Q: The target is an HxlR family transcriptional regulator from Desulfovibrionaceae.

Target sequence: MLRVCAMKRLAGKEYHCFYELALDLVGGKWKPIILYHLALCGRLRFGELRRTISAVSERMLARQLKELEADGLILREAHAEVPPRVDYTLTPIGRKIIPALLALRRFGMDYEDFLGGRDLFASDEYESREDPVVVDGVVEMPKDRGACCGADRGTGGEAD

Starting minibinder: PPTTEVDLYYDEDRGVYVYIVWLLDENGRILSFGFVYRPEPPPPDRRLTAELDEDGELVIREVPAPQ

Computed backbone of the complex, before any changes:
């Protein structure tokens, strides 16, 4: 029996496998990080994403969000209230990548262990080696890790 | 033909209104985009548009808004 391998096509693009399609949608440095934080926080404003992902430039963040919206992975809601804001949330299909992103994050921790147990993020209040839990498509953080909303964590003490 | 889209939000950290002005093709893909920052609330009778000039550079203009 002869089996014929054919290229898969979607919207005029050619793909050789589902892995290639997935990477085209959610690959790169910033899209996985954006999607992960939206899963943790549920809903974030543009400014909150900028503060949470401090290494990304404003221009790059805007482009990444627009591409994710165009691919249907996030929902953008513009609110013309005073002051105006734009909110971002995951769509149902966007939530389906989260288990894979958690596995990718687990590999990061395993690689740190491979390097001899270096504690790269020990001083980072928001980065933890504990695995978040996915319940019904929602990522849950341990209770003692505080809210993930881009809110200022430095005001937790009354001395501020 | 290309279309203009504008996202508007207030940035509390910088104390400014931020316009993200998009120039999109007919499929919603990004042709170009830019930022405009204003310290004052947007006037209700104006809007921003975008186009590419002869050199392919983004040009953003403020024009009267439709009533």
């Amino acid at each position: 029996m002869l089996r014929v391998c054919a290229m898969k096509r979607l919207a005029g693009k050619e793909y050789h496998c589902f892995y290639e399609l997935a990477l085209d949608l959610v690959g790169g440095k910033w899209k996985p990080i954006i999607l992960y934080h939206l899963a943790l926080c549920g809903r974030l404003r543009f400014g909150e994403l900028r503060r949470t992902i401090s290494a990304v430039s404003e221009r790059m963040l805007a482009r990444q969000l627009k591409e994710l919206e165009a691919d249907g992975l996030i929902l953008r809601e513009a609110h013309a209230e005073v002051p105006p804001r734009v909110d971002y949330t995951l769509t149902p299909i966007g939530r389906k990548i989260i288990p894979a992103l958690l596995a990718l994050r687990r590999f990061g921790m395993d690689y740190e262990d491979f390097l001899g147990g270096r504690d790269l993020f020990a001083s980072d209040e928001y980065e933890s080696r504990e695995d978040p839990v996915v319940v019904d498509g929602v990522v849950e953080m341990p209770k003692d890790r505080g809210a993930c909303c881009g809110a200022d964590r430095g005001t937790g003490g009354e001395a501020d | 033909p290309p279309t203009t889209e504008v996202d508007l939000y207030y940035d509390e950290d910088r104390g400014v209104y931020v316009y993200i002005v998009w120039l999109l093709d007919e499929n919603g893909r990004i042709l170009s985009f830019g930022f405009v920052y204003r310290p004052e609330p947007p006037p209700p009778d104006r809007r921003l548009t975008a186009e590419l000039d002869e050199d392919g550079e983004l040009v953003i203009r403020e024009v009267p808004a439709p009533q």

A: Every structure and every verdict on binding here is computed, not measured.

Q: What does L8V/F33V/F35W do? The binder's L8 rests on target P84, F33 on target R59 and R63, and F35 on target E58 and R59.

A: Predicted binding is sharply reduced, and the variant cannot be placed reliably on the target. Two strand side chains shrink while another grows, which may spoil the fit, but no single mutation can be blamed.

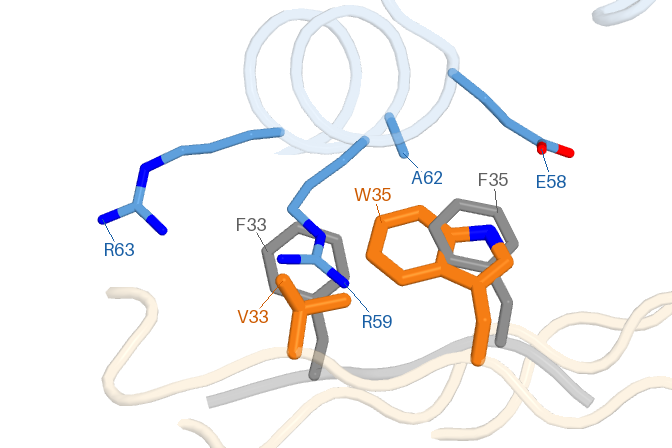
F35W and F33V are shown with target E58, R59, A62 and R63, with old side chains in gray, new ones in orange and target residues in blue. The close-ups each come from a single predicted structure, whose polar contacts are dashed; the description keeps to bonds found in a majority of the models.

Q: What about Y9R/E12S? Y9, on the binder's first strand, lies against target F46 and R85, and loop residue E12 forms a salt bridge with target R45.

A: The calculation strongly disfavors it and settles on no dependable pose. Adding a positive charge and removing a negative one probably suits this arginine-rich surface poorly.

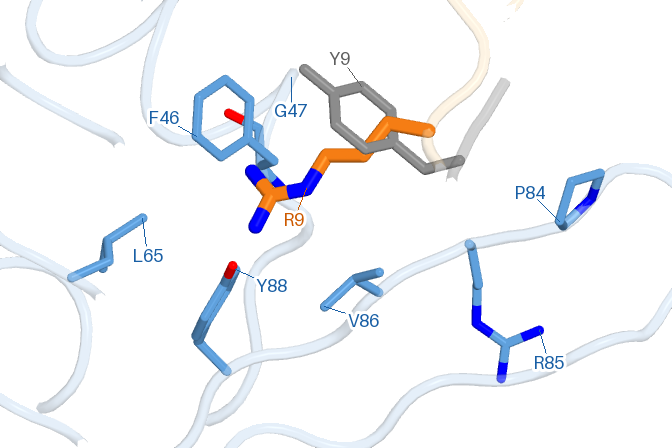
Y9R is laid onto the parent's pose, near target F46, P84, R85 and V86.

Q: And Y9I alone, replacing the same tyrosine beside target F46 and R85?

A: This is computed to be favorable, and it becomes the parent, the design that further variants build on. I9 keeps the contact with F46 and gives up R85. Binder D7 gains a salt bridge to target K66 and binder L8 a backbone hydrogen bond to target R76, while binder Y10 loses its backbone bond to target P84. Isoleucine is compact, hydrophobic and well suited to strands, so it may let this one settle differently.

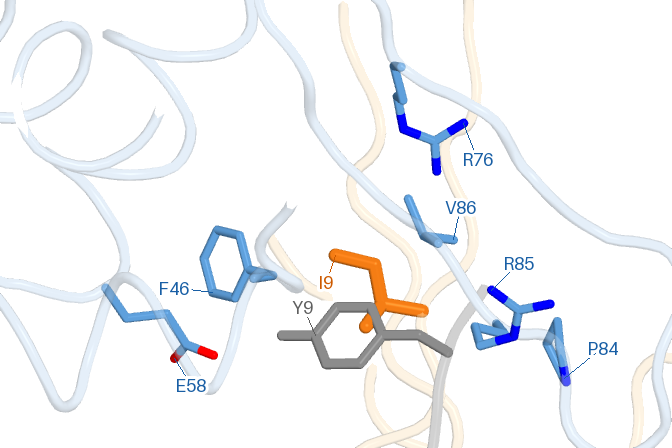
Y9I is shown among target F46, R76, P84, R85 and V86.

Q: How does I30V/F33W/F35I fare? Binder loop residue I30 touches target R63 and K66, while F33 and F35 on the third strand together cover target E58, R59, A62 and R63.

A: It is predicted to be very harmful. No trustworthy pose emerges, though one possibility is that moving bulk from position 35 to 33 mismatches the target helix.

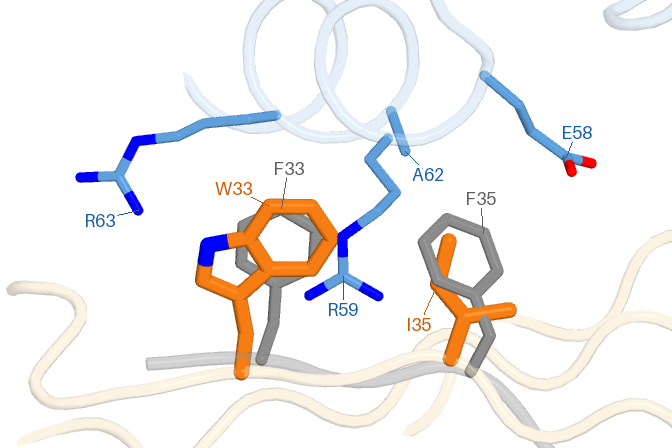
F33W and F35I appear beside target E58, R59, A62 and R63.

Q: What happens with E57N, at a position on the binder's fifth strand that has no lasting contact with the target?

A: Predicted binding is essentially unchanged, and the parent stays. Binder I9 picks up target V86, but N57 makes no lasting contact either, which probably explains the indifference.

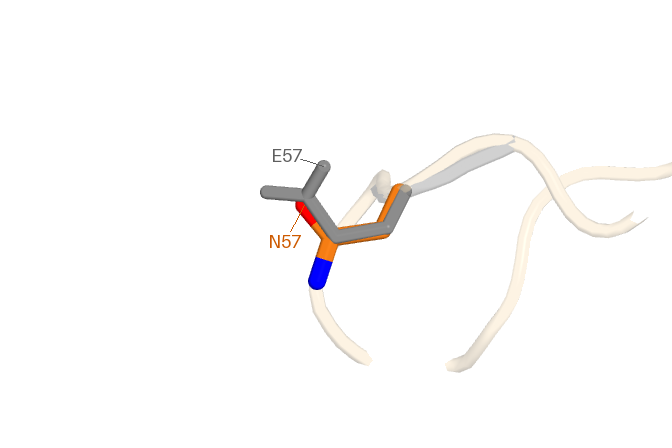
E57N is shown with no target residue near enough to draw.

Q: What of D13L/Y17L/I30V? In the binder, D13 pairs with target R51, Y17 sits on target P83 and P84, and I30 meets target R63 and K66.

A: The combination is computed to be highly unfavorable. L13 loses touch with the target, L17 keeps only P84, and V30 keeps only R63, adding a backbone hydrogen bond to it. The links from binder D11 to target R50 and binder Y37 to target E58 also go. Lost charge pairing and thinner packing may both contribute.

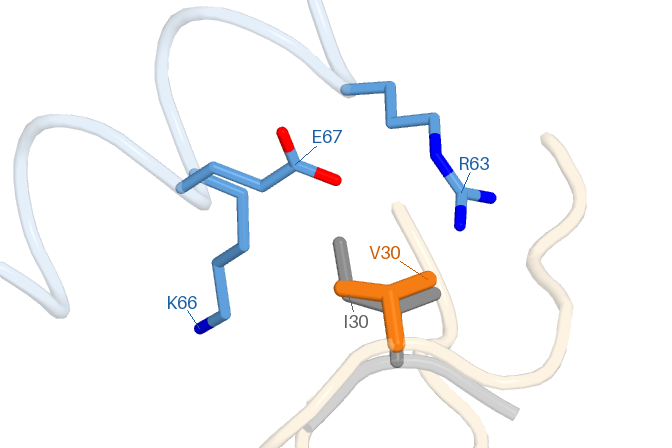
I30V is shown next to target R63, K66 and E67.

Q: Binder loop residue R14 forms a salt bridge with target E58 but also sits near the positive target R50. What does R14Y do?

A: It is disfavored by the calculation. Y14 finds no stable partner, so the salt bridge seems to be worth more than relief from the neighboring positive charge.

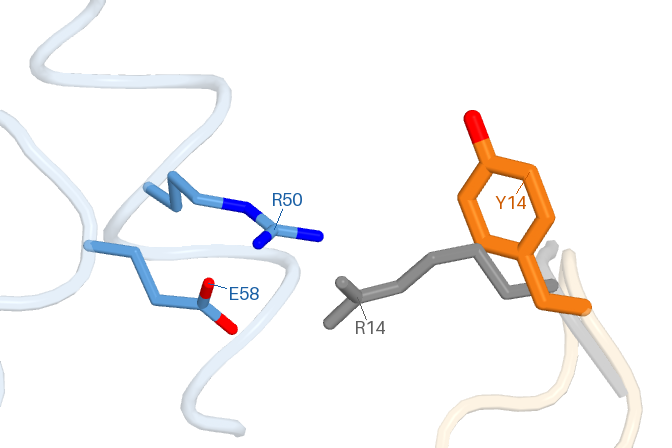
R14Y is shown with target R50 and E58.

Q: And R14K/F33W/F35I? That changes the same arginine, along with the binder's two phenylalanines over target E58, R59, A62 and R63.

A: Predicted binding falls steeply, with no reliable pose. Lysine preserves the charge, and F33W/F35I has already appeared in a poor variant, so suspicion falls on that pair, although it is not tested alone.

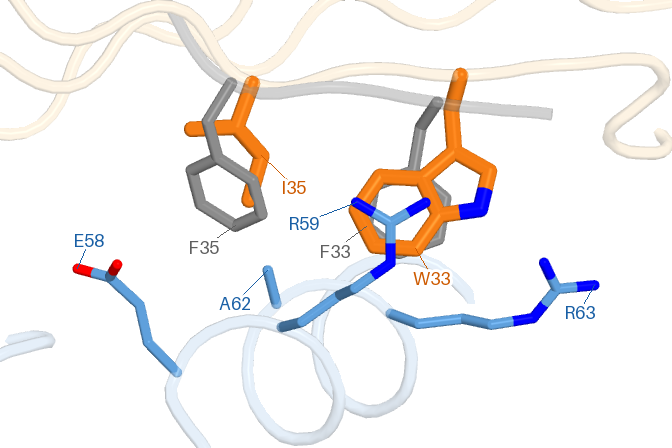
F33W and F35I of this variant are drawn with target E58, R59, A62 and R63.

Q: What comes of W22F/G28Q? W22, on the binder's second strand, lies across target A62, R63 and K66, and loop residue G28 just grazes target R9.

A: The pair is predicted to be helpful and is carried forward. Q28 rests against target C5, K8 and R9, with a backbone hydrogen bond to R9. F22 retains only K66, while binder I20 gains target A62 and binder I9 gains target V86. A side chain where glycine had none plausibly extends the interface to the target's N-terminal helix, though the two mutations cannot be separated.

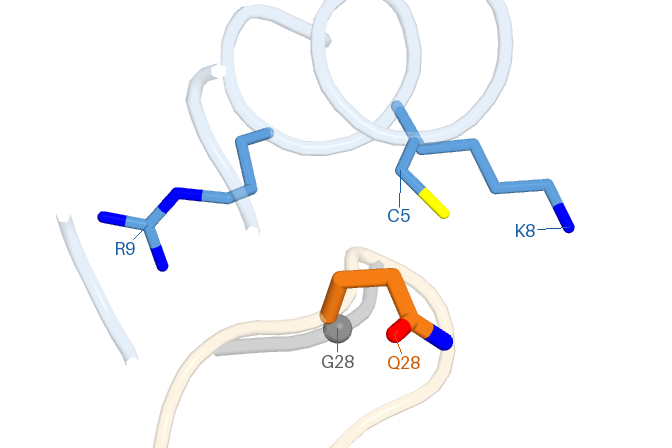
G28Q is shown beside target C5, K8 and R9.

Q: How about V18M/S32D/F33L? Binder V18 only brushes target E58, S32 has no regular partner, and F33 touches target R59 and R63, with a backbone hydrogen bond to R59.

A: Predicted binding is improved, making this the new parent. M18 reaches target F46, D32 forms a salt bridge with R59, and L33 preserves the phenylalanine's contacts. Binder D13 also gains a bridge to target R50, and binder F22 reaches target A62. Added hydrophobic contact and charge pairing could each be responsible.

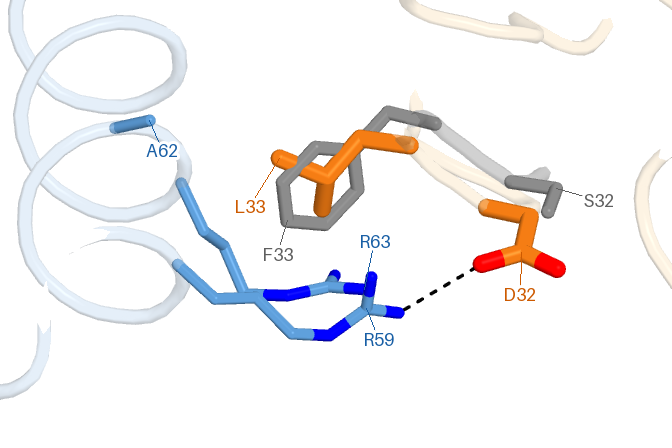
F33L and S32D are shown with target R59, A62 and R63.

Q: What does L8F/R29K/L33I give? Binder L8 has its backbone bond to target R76, R29 hydrogen-bonds to the backbone of target R9 and A11, and L33 lies on target R59 and R63.

A: It is computed to be unfavorable. F8 keeps its bond and adds target P84, and I33 keeps the same partners, but K29 lets go of the target. Lysine may be unable to reproduce the hydrogen bonds of arginine's broader head group, though the other mutations could share the blame.

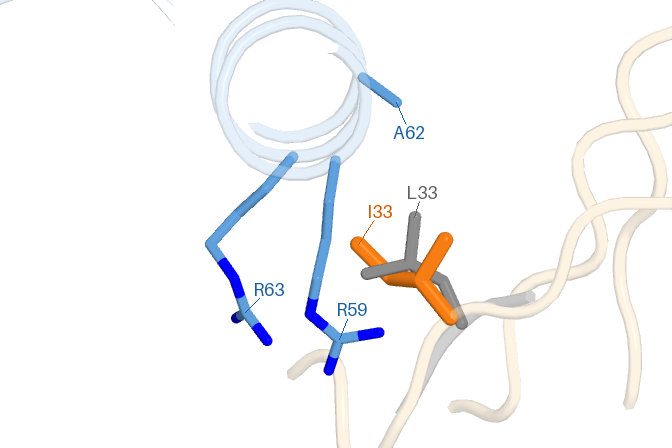
L33I appears with target R59, A62 and R63.

Q: And I20W/N27D/L33I? Binder I20 touches target A62, N27 skims target K8, R9 and A11, and L33 again starts on target R59 and R63.

A: The calculation disfavors this set. W20 spreads over target F46, A62 and L65, but I33 loses R63 and D27 remains peripheral. Binder D7 loses its salt bridge to target R76, and binder R29 its bond to A11. The bulky tryptophan may gain its contacts by displacing others.

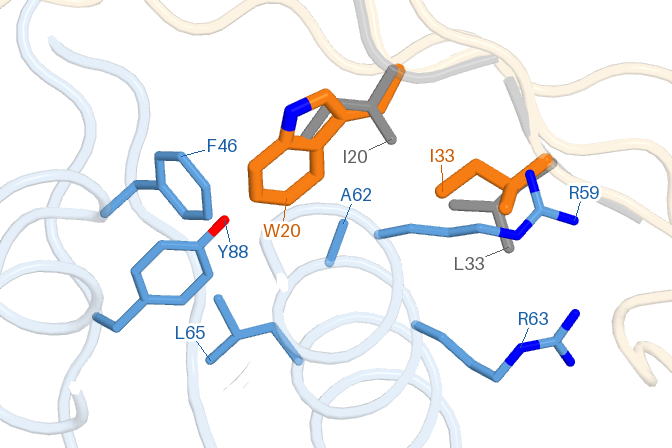
L33I and I20W are shown among target F46, R59, A62, R63 and L65.

Q: What about L8G/D13Q? The backbone of binder L8 bonds to target R76, and D13 now pairs with both target R50 and R51.

A: This is predicted to be severely harmful, leaving no convincing arrangement of the complex. Glycine tends to loosen a strand and glutamine cannot form salt bridges, so either could undermine this end of the interface.

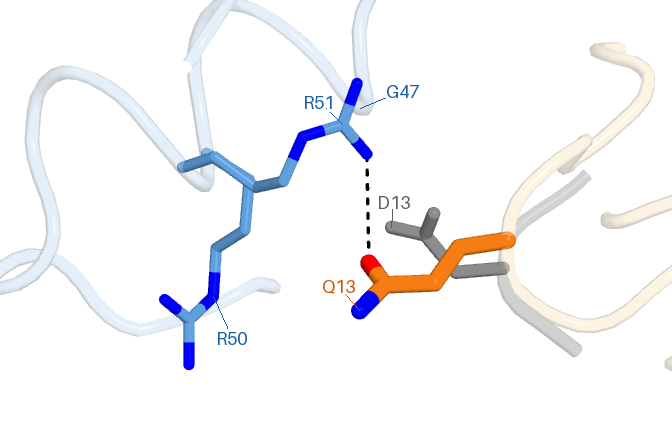
D13Q is shown near target G47, R50 and R51.

Q: How does D7E/R14N/L33E compare? Binder D7 bridges to target K66 and R76, R14 pairs with target E58, and L33 rests on target R59 and R63.

A: Predicted binding is reduced. E7 keeps both bridges and E33 adds new ones to R59 and R63, but N14 loses E58 and only grazes target R50. That loss echoes R14Y and may be the cause. Extra salt bridges evidently do not guarantee a better prediction.

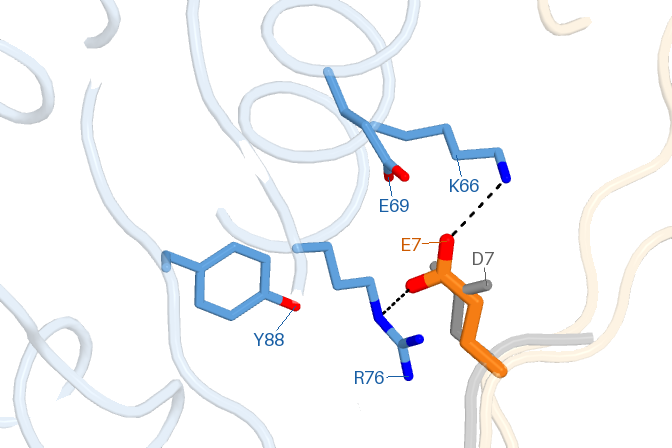
D7E is drawn with target K66, E69, R76 and Y88.

Q: What is the effect of E12A/I20M/F22R? Binder E12 pairs with target R45, I20 meets target A62, and F22 meets target A62 and K66.

A: It is strongly disfavored by the calculation, and the pose is too uncertain to read. Alanine cannot keep the salt bridge, and arginine would bring a positive charge close to K66. Either is a plausible cost.

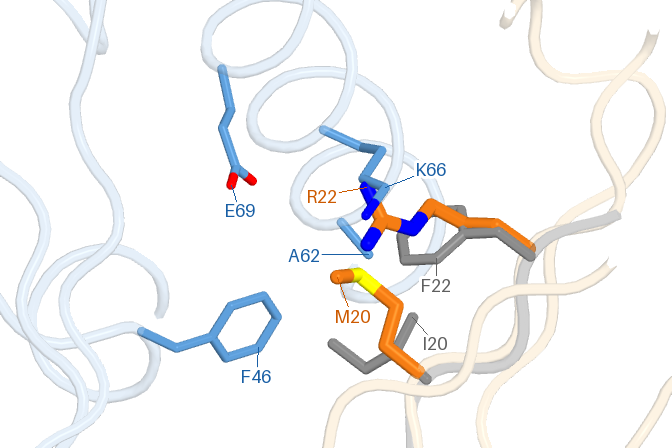
F22R and I20M are laid onto the parent's pose, beside target F46, A62, K66 and E69.

Q: And I20L/N27E/I30Q? Binder I20 sits on target A62, N27 lightly touches target K8, R9 and A11, and I30 leans on target R63 and K66.

A: These are predicted to be harmful together. Q30 keeps both partners and bonds to the backbone of R63, but L20 scarcely reaches A62 and E27 stays marginal. Binder D7 loses its bridge to target R76, and binder I9 loses target V86, suggesting that the first strand sits less well.

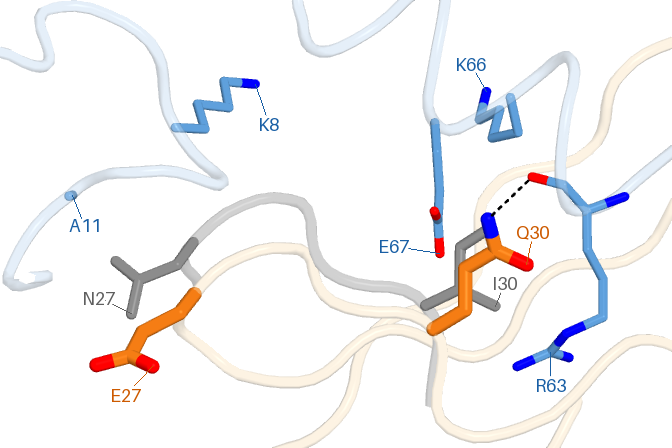
I30Q and N27E are shown with target K8, A11, R63, K66 and E67.

Q: What does F35V do by itself, where the binder's ring covers target E58, R59 and A62?

A: It is computed to be unfavorable. V35 makes only glancing contact with E58, and although binder M18 and Y37 now lie against that residue, they do not make up the difference. Valine is probably too short to cover this stretch of helix.

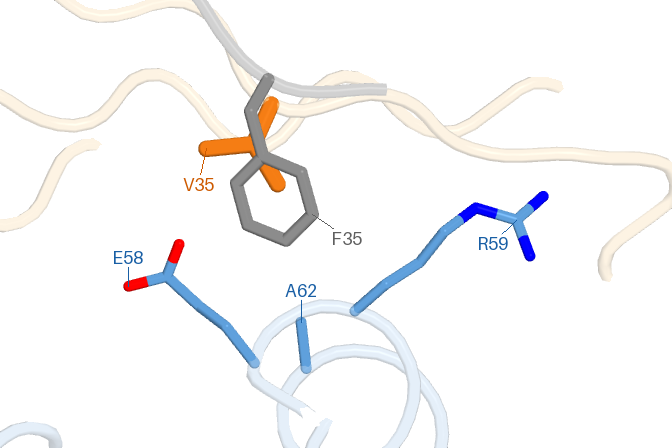
F35V is shown beside target E58, R59 and A62.

Q: Which design comes out best overall?

A: The one carrying Y9I/V18M/W22F/G28Q/S32D/F33L. Its predicted binding is greatly improved over the start, and its interface is modelled with confidence.

Final sequence: PPTTEVDLIYDEDRGVYMYIVFLLDENQRILDLGFVYRPEPPPPDRRLTAELDEDGELVIREVPAPQ

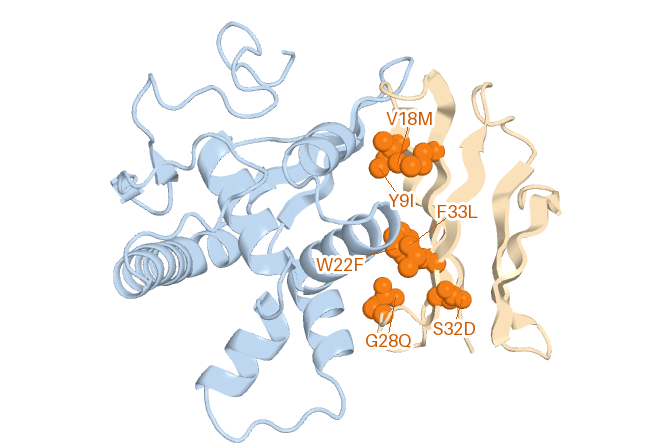
The whole final complex is shown with the target in pale blue, the binder in pale orange and side chains that differ from the start as orange spheres.

Q: What does this target want from a binder?

A: The predictions favor a hydrophobic sheet face bordered by matching charges. Binder I9 and M18 meet target F46, while binder I20, F22, I30, L33 and F35 cover the target helix from E58 to K66. Single mutations give the clearest preferences: isoleucine over tyrosine at 9, phenylalanine over valine at 35, and arginine over tyrosine at 14, opposite target E58.

The remaining advice rests on combined mutations and modelled contacts. The favored design has acidic side chains at binder positions 5, 7, 11, 12, 13 and 32, facing target K66, R76, R50, R45, R51 and R59. Binder Q28 and R29 hydrogen-bond to the target's N-terminal region, and the binder backbone at 8 and 33 bonds to target R76 and R59.

The predictions disfavor variants that remove the acids at 12 or 13, replace the arginines at 14 or 29, put arginine at the hydrophobic positions 9 or 22, or put glycine at 8. Every variant that alters I20, I30 or F35 also does worse, so these are best kept.